Scientist: The site's most distinctive residue is a glutamate, second from the end of the target chain, which three nanobody side chains touch at once. The target is a type II toxin-antitoxin system HigB family toxin from Persicobacter psychrovividus.

Target sequence: MVKTRNRIISDKVIREFLLKHPTAKHVFERWLFDAKRGIFKNFDDLQKTFRAPDKAGKNIVFNIGGNKYRLVADIRMTENRAIFYILFVGTHKAYDQIKAEEL

Starting nanobody: EVQLVESGGGLVQAGGSLRLSCVASGIIIENYVIAWYRQPPGNERDWVATINPDRIRYADSVKGRFTVSRDNAKNTLYLQMNSLEPEDTATYYCWDVWKNIWGQGTLVTVSS

Predicted starting complex, target first:
């Protein structure tokens, strides 16, 4: 069993989102798996694991499920681990109603 | 049903202080991402601060003057506003980011 390296804080928002969007389950489970195990020291490292992440001020925006969904996180990256503070999960339509840099 | 209710607004002289409250029902406020926004008369809403379970972030314009705190027993978020200036005049809202629920707002007027 490969040890999880990183911490995901506030992942409850993903579980709540999946209650309303059950067909998204596998893409978010893959995202969680990659986030918990990756080596992320900087933004370039995120780009090696995740397809087309974007910066929004100090926050990072992830495209999940071929642009169907957005996840916004504040990520603290150190030599030893990354900590993902999940700030928002939604459809692309819901994401258009927020300003991710202001979370 | 999720509700957020702001209170504590009023008229204050420049240099003064006010403490705003945001009382939540239908959610446990400690577990959610909540933001304070303000809308000056005739202008767009401006971000003020965001609190999540582990940290608080402030807009540069209020950093050092405004402090967000939480009373989990009362399910209440506070915005302590110090060193107020006329430019802080606005209707202040709290916003549940995850549920996309806004409070009705509380008016703060700062006079010279």

Colleague: That is the target's E102, met by the binder's Y37, W47 and T50, numbering sequentially along each chain. The structures and the direction of every binding change are computed, with no measurement to confirm them.

Scientist: Substitutions are in the binder, and the residues they touch are the target's. Each candidate faces the baseline, the best design so far. What about T50R? This CDR2 threonine hydrogen-bonds to the E102 backbone and rests against L103.

Colleague: It is inferior by the score, and no reliable pose emerges. Arginine may be too long for this spot.

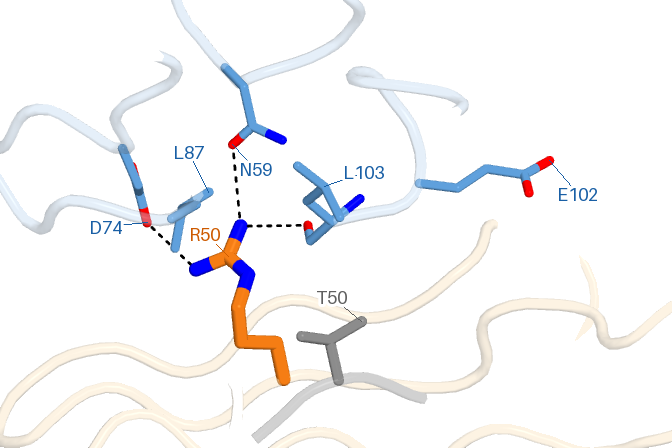
T50R near target E102 and L103, with the old side chain gray, the new one orange and target residues blue. The close-ups each come from a single predicted structure, whose polar contacts are dashed; the text follows the consensus of the predictions, so the two can differ.

Scientist: And W98M, in CDR3? Tryptophan lies against S10 and V13 and hydrogen-bonds to the L87 backbone.

Colleague: The score is about level, so W98 stays. Methionine touches V13, F88 and V89, perhaps making up for the lost bond with nonpolar contact.

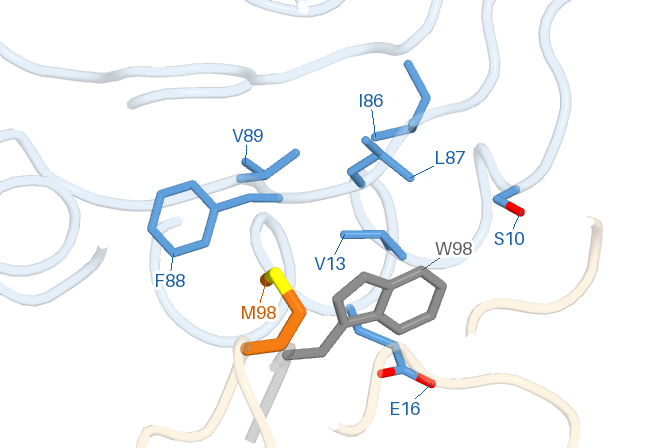
W98M with target S10, V13, L87, F88 and V89.

Scientist: N31D? This CDR1 asparagine only grazes K12.

Colleague: The modelled interface improves, and D31 joins the baseline. Aspartate forms a salt bridge with K12, which plausibly outweighs the binder's K99 coming near the like-charged target K20.

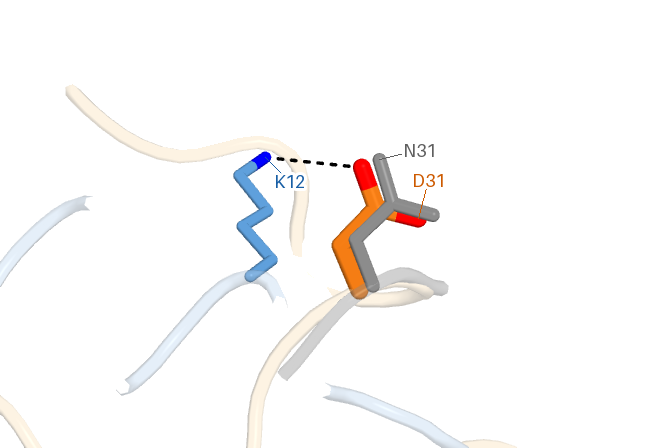
N31D beside target K12.

Scientist: What does N52F do? The asparagine, in CDR2, sits against L87.

Colleague: It is far inferior by the score, with no trustworthy pose. Possibly the loop, as it stands, cannot accommodate a ring.

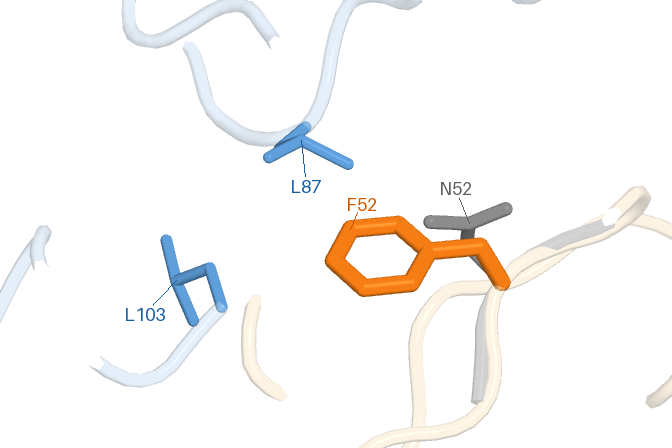
N52F laid onto the earlier design's pose, with target L87 and L103.

Scientist: T50I, replacing the threonine that meets E102 and L103?

Colleague: The modelled interface deteriorates sharply, and the placement is uncertain. Isoleucine branches like threonine but is larger and has no hydroxyl, and either difference could matter.

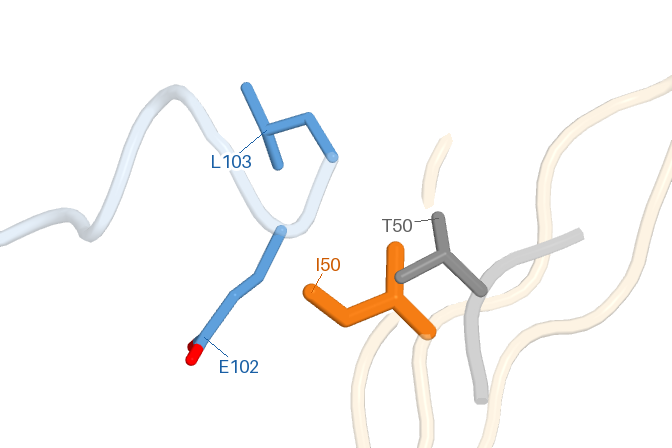
T50I with target E102 and L103.

Scientist: How about P53G? That CDR2 proline just brushes S10.

Colleague: This candidate is superior by the score and becomes the baseline. Glycine makes no lasting contact, but its neighbours shift. The binder's N52 now hydrogen-bonds to S10, R55 takes over from R57 in bonding to N59, and Y32 settles against E16. The binder's D54 leaves Y85, and its K99 moves away from target K20. Swapping a rigid residue for a flexible one probably lets the loop reseat.

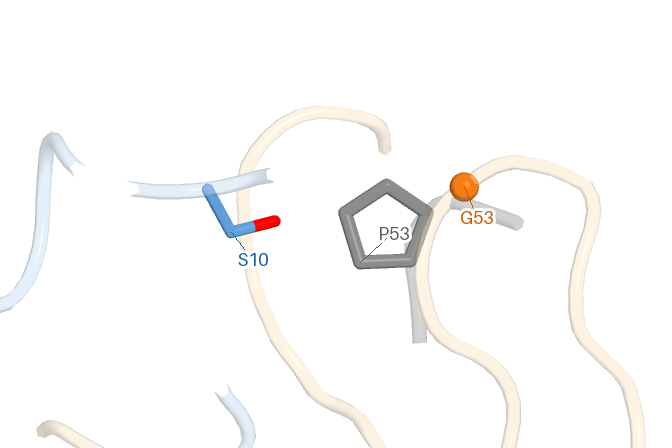
P53G near target S10.

Scientist: R55S? This CDR2 arginine forms a salt bridge with D74, hydrogen-bonds to N59 and the L103 backbone, and lies against Y85 and L87, though close to the positive R76.

Colleague: The modelled interface deteriorates greatly. Serine bonds to R76 and touches Y85, and the binder's R57 picks up D74. Yet the binder's Y37, W47 and T50 lose their original bonds to E102, with Y37 shifting to its backbone. Arginine seems to hold the target's tail in position.

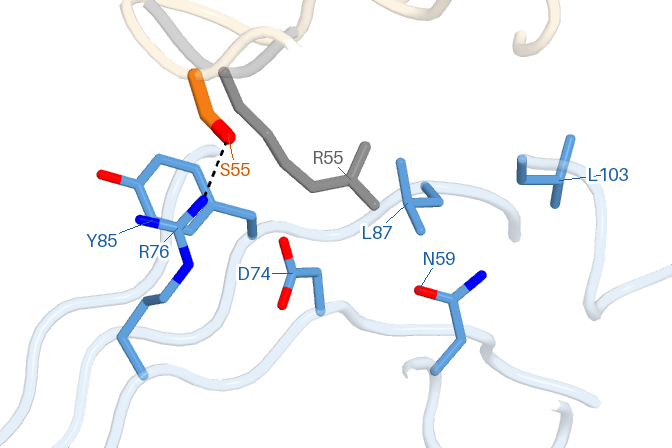
R55S with target N59, D74, R76, Y85 and L103.

Scientist: And T50P, at the threonine bonded to the E102 backbone?

Colleague: By the score, it is inferior. Proline still touches L103 but cannot donate a hydrogen bond. The binder's W47 loses its E102 bond too, and its D46 comes near that like charge. Nonpolar contact alone appears insufficient.

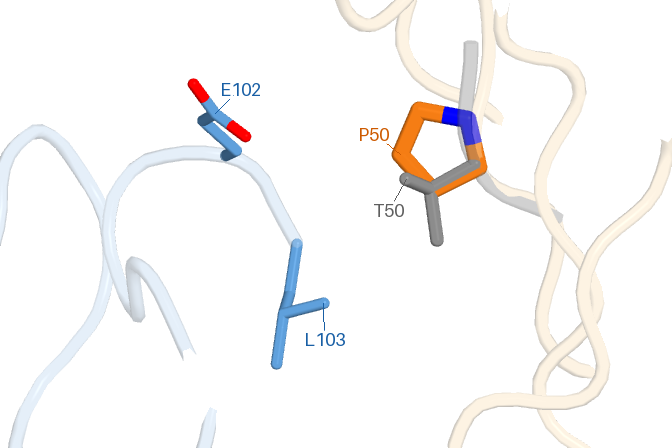
T50P with target E102 and L103.

Scientist: Y32H, in CDR1? Tyrosine lies against K12 and E16 and hydrogen-bonds to E16.

Colleague: The score hardly moves, and Y32 is kept. Histidine has no steady contact, which suggests that the tyrosine's contacts contribute little.

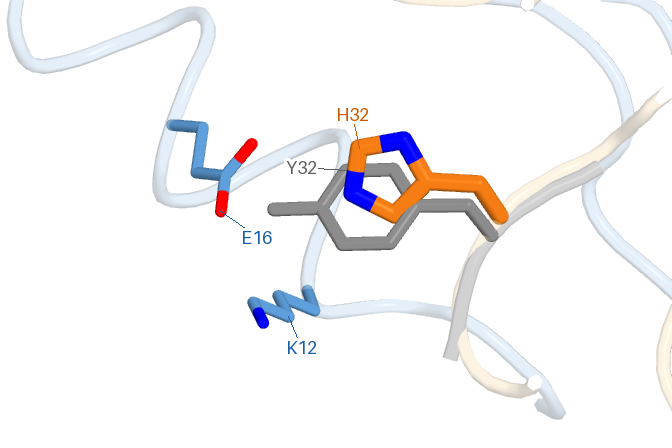
Y32H with target K12 and E16.

Scientist: R55Y, putting a ring where arginine links D74, N59 and L103?

Colleague: That is far inferior by the score. Tyrosine hydrogen-bonds to D74 and touches R76 and Y85, and the binder's E44 pairs with target K99. But the same three original bonds to E102 go. Bulk and a hydroxyl apparently cannot replace arginine's charge and multiple hydrogen-bond donors.

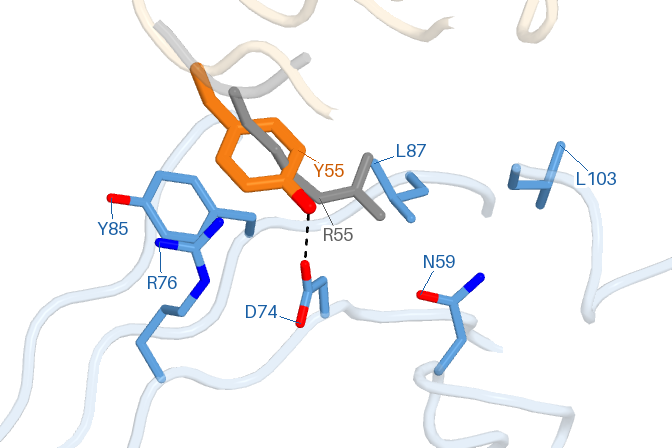
R55Y with target N59, D74, R76, Y85 and L103.

Scientist: What about N52F on the current baseline? Asparagine now bonds to S10 as well as touching L87.

Colleague: The modelled interface improves, so F52 is carried forward. The ring lies against I9 and Y85, while the binder's W98 loses touch with S10. Only P53G separates this candidate from the earlier N52F one, so glycine likely gives the loop freedom to seat the ring on that hydrophobic patch.

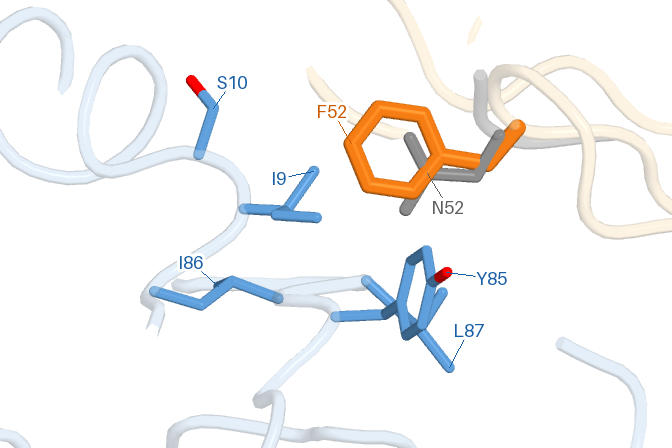
N52F with target I9, S10, Y85 and L87.

Scientist: I29L? This CDR1 isoleucine has no persistent contact.

Colleague: The score is essentially unchanged, and I29 remains. Leucine also stays clear of the target, so the swap probably has little to affect.

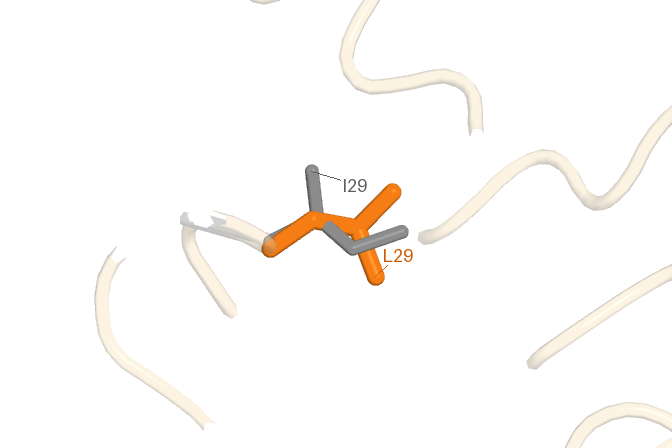
I29L, with no target residue near enough to draw.

Scientist: T50G, removing the side chain beside E102 and L103?

Colleague: The modelled interface deteriorates. Glycine makes no stable contact, and the binder's Y37 and W47 lose their E102 bonds. Its R57 leaves the E101 backbone for D74, close to R76. Threonine seems to support its neighbours' hold on the tail.

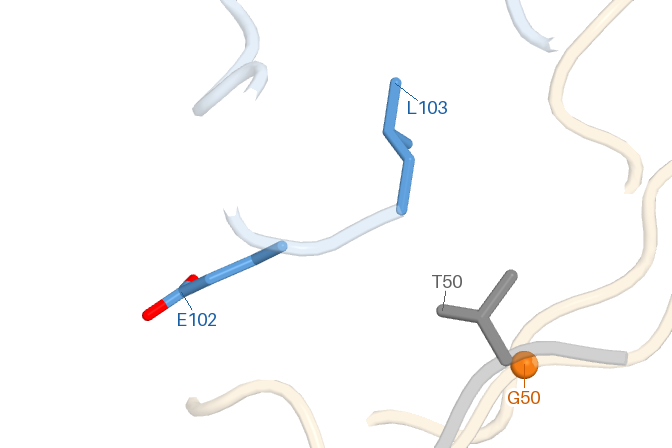
T50G with target E102 and L103.

Scientist: And T50D, placing a charge at that same contact with E102 and L103?

Colleague: It comes out far inferior by the score, without a dependable pose. A carboxylate would likely be repelled by the acidic tail.

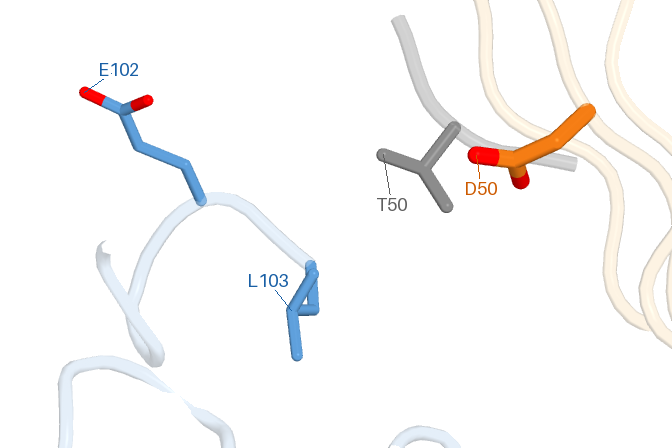
T50D with target E102 and L103.

Scientist: R55T, in place of the arginine paired with D74?

Colleague: This one is inferior by the score. Threonine bonds only to R76. The binder's F52 gains contact with D74 and L87, but the three original E102 bonds are lost again. That fits a need for a long, positive side chain.

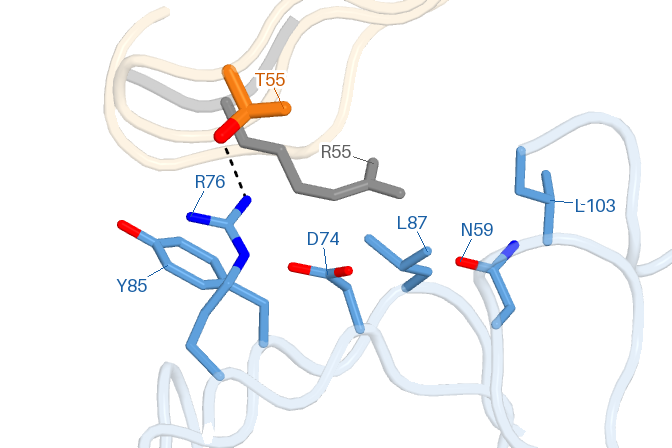
R55T with target N59, D74, R76, Y85 and L103.

Scientist: How does T50R fare with D31, F52 and G53 present? Threonine still meets E102 and L103.

Colleague: The modelled interface deteriorates severely. Arginine forms a salt bridge with D74, touches L87 and bonds to the L103 backbone, and the binder's R57 also reaches D74. Meanwhile the binder's Y37 and W47 lose their E102 bonds, and R55 loses N59. The new contacts seem to displace more valuable ones.

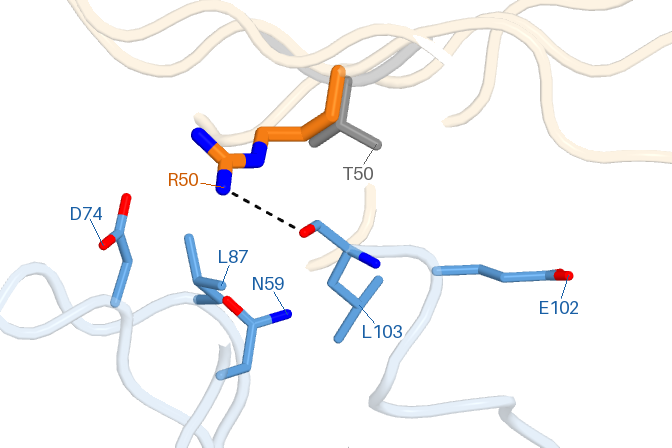
T50R with target N59, D74, L87, E102 and L103.

Scientist: V97L, in CDR3? Valine rests against L103.

Colleague: Leucine is inferior by the score. It keeps L103 and adds F88, and the binder's W98 gains L87, but its W95 comes off I98. The extra length may push that tryptophan away.

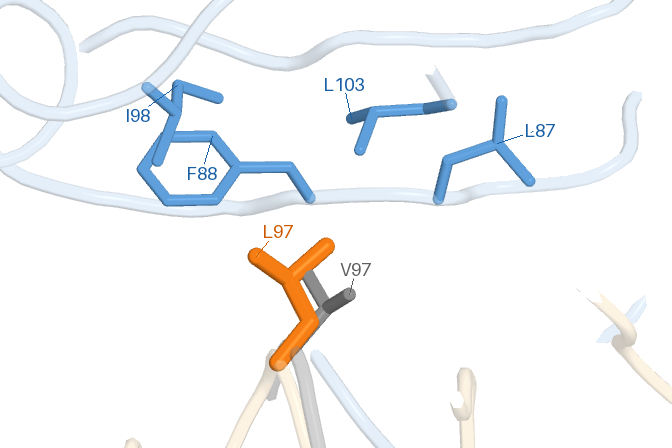
V97L with target L87, F88, I98 and L103.

Scientist: And the reversal, D31N? Aspartate has its salt bridge to K12.

Colleague: The score stays about the same, so D31 is retained. Asparagine again only skims K12. The bridge seems to matter less after the CDR2 substitutions, though the contacts do not show why.

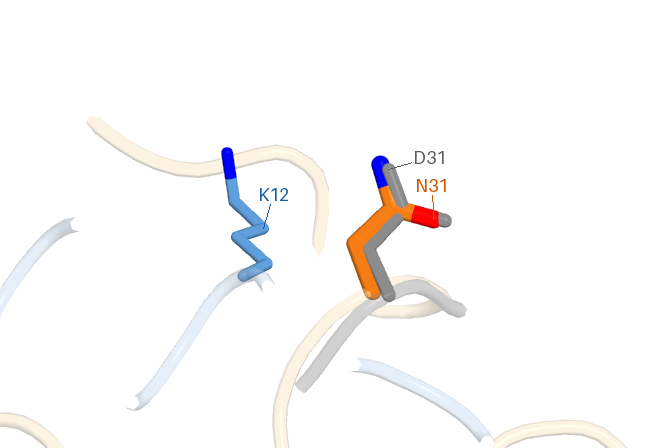
D31N beside target K12.

Scientist: Which design is best overall?

Colleague: N31D/N52F/P53G. It is far superior to the start by the score, with a confidently predicted interface.

Final nanobody: EVQLVESGGGLVQAGGSLRLSCVASGIIIEDYVIAWYRQPPGNERDWVATIFGDRIRYADSVKGRFTVSRDNAKNTLYLQMNSLEPEDTATYYCWDVWKNIWGQGTLVTVSS

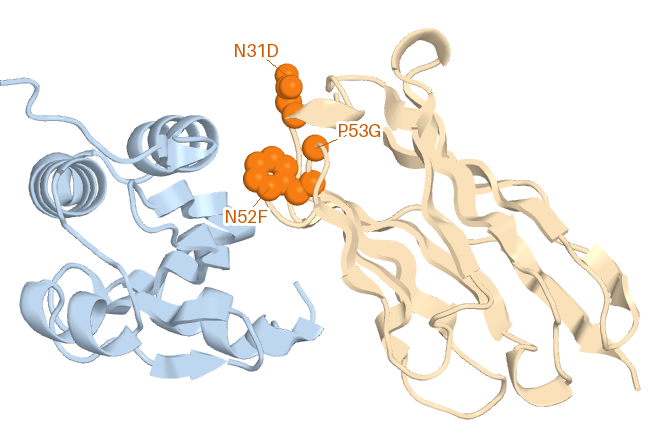
The final complex, with the target pale blue, the binder pale orange and the side chains that differ from the start as orange spheres.

Scientist: So what does this target want from a binder?

Colleague: The predictions favor an intact hold on the target's tail, E102 and L103. That means a small, hydroxyl-bearing threonine at binder position 50, flanked by Y37 and W47, and arginine at 55 to link D74, N59 and L103. They also favor phenylalanine at 52 against the target's I9 and Y85, provided 53 is glycine, and a compact valine at 97. Aspartate at 31 suits the target's K12 but looks dispensable in the final design, while binder positions 29, 32 and 98 tolerate the swaps tried.

They argue against bulk, charge or loss of the hydroxyl at 50, a neutral residue at 55, a longer side chain at 97, and phenylalanine at 52 beside proline. Above all, avoid buying new contacts at the cost of the hydrogen bonds to the target's E102.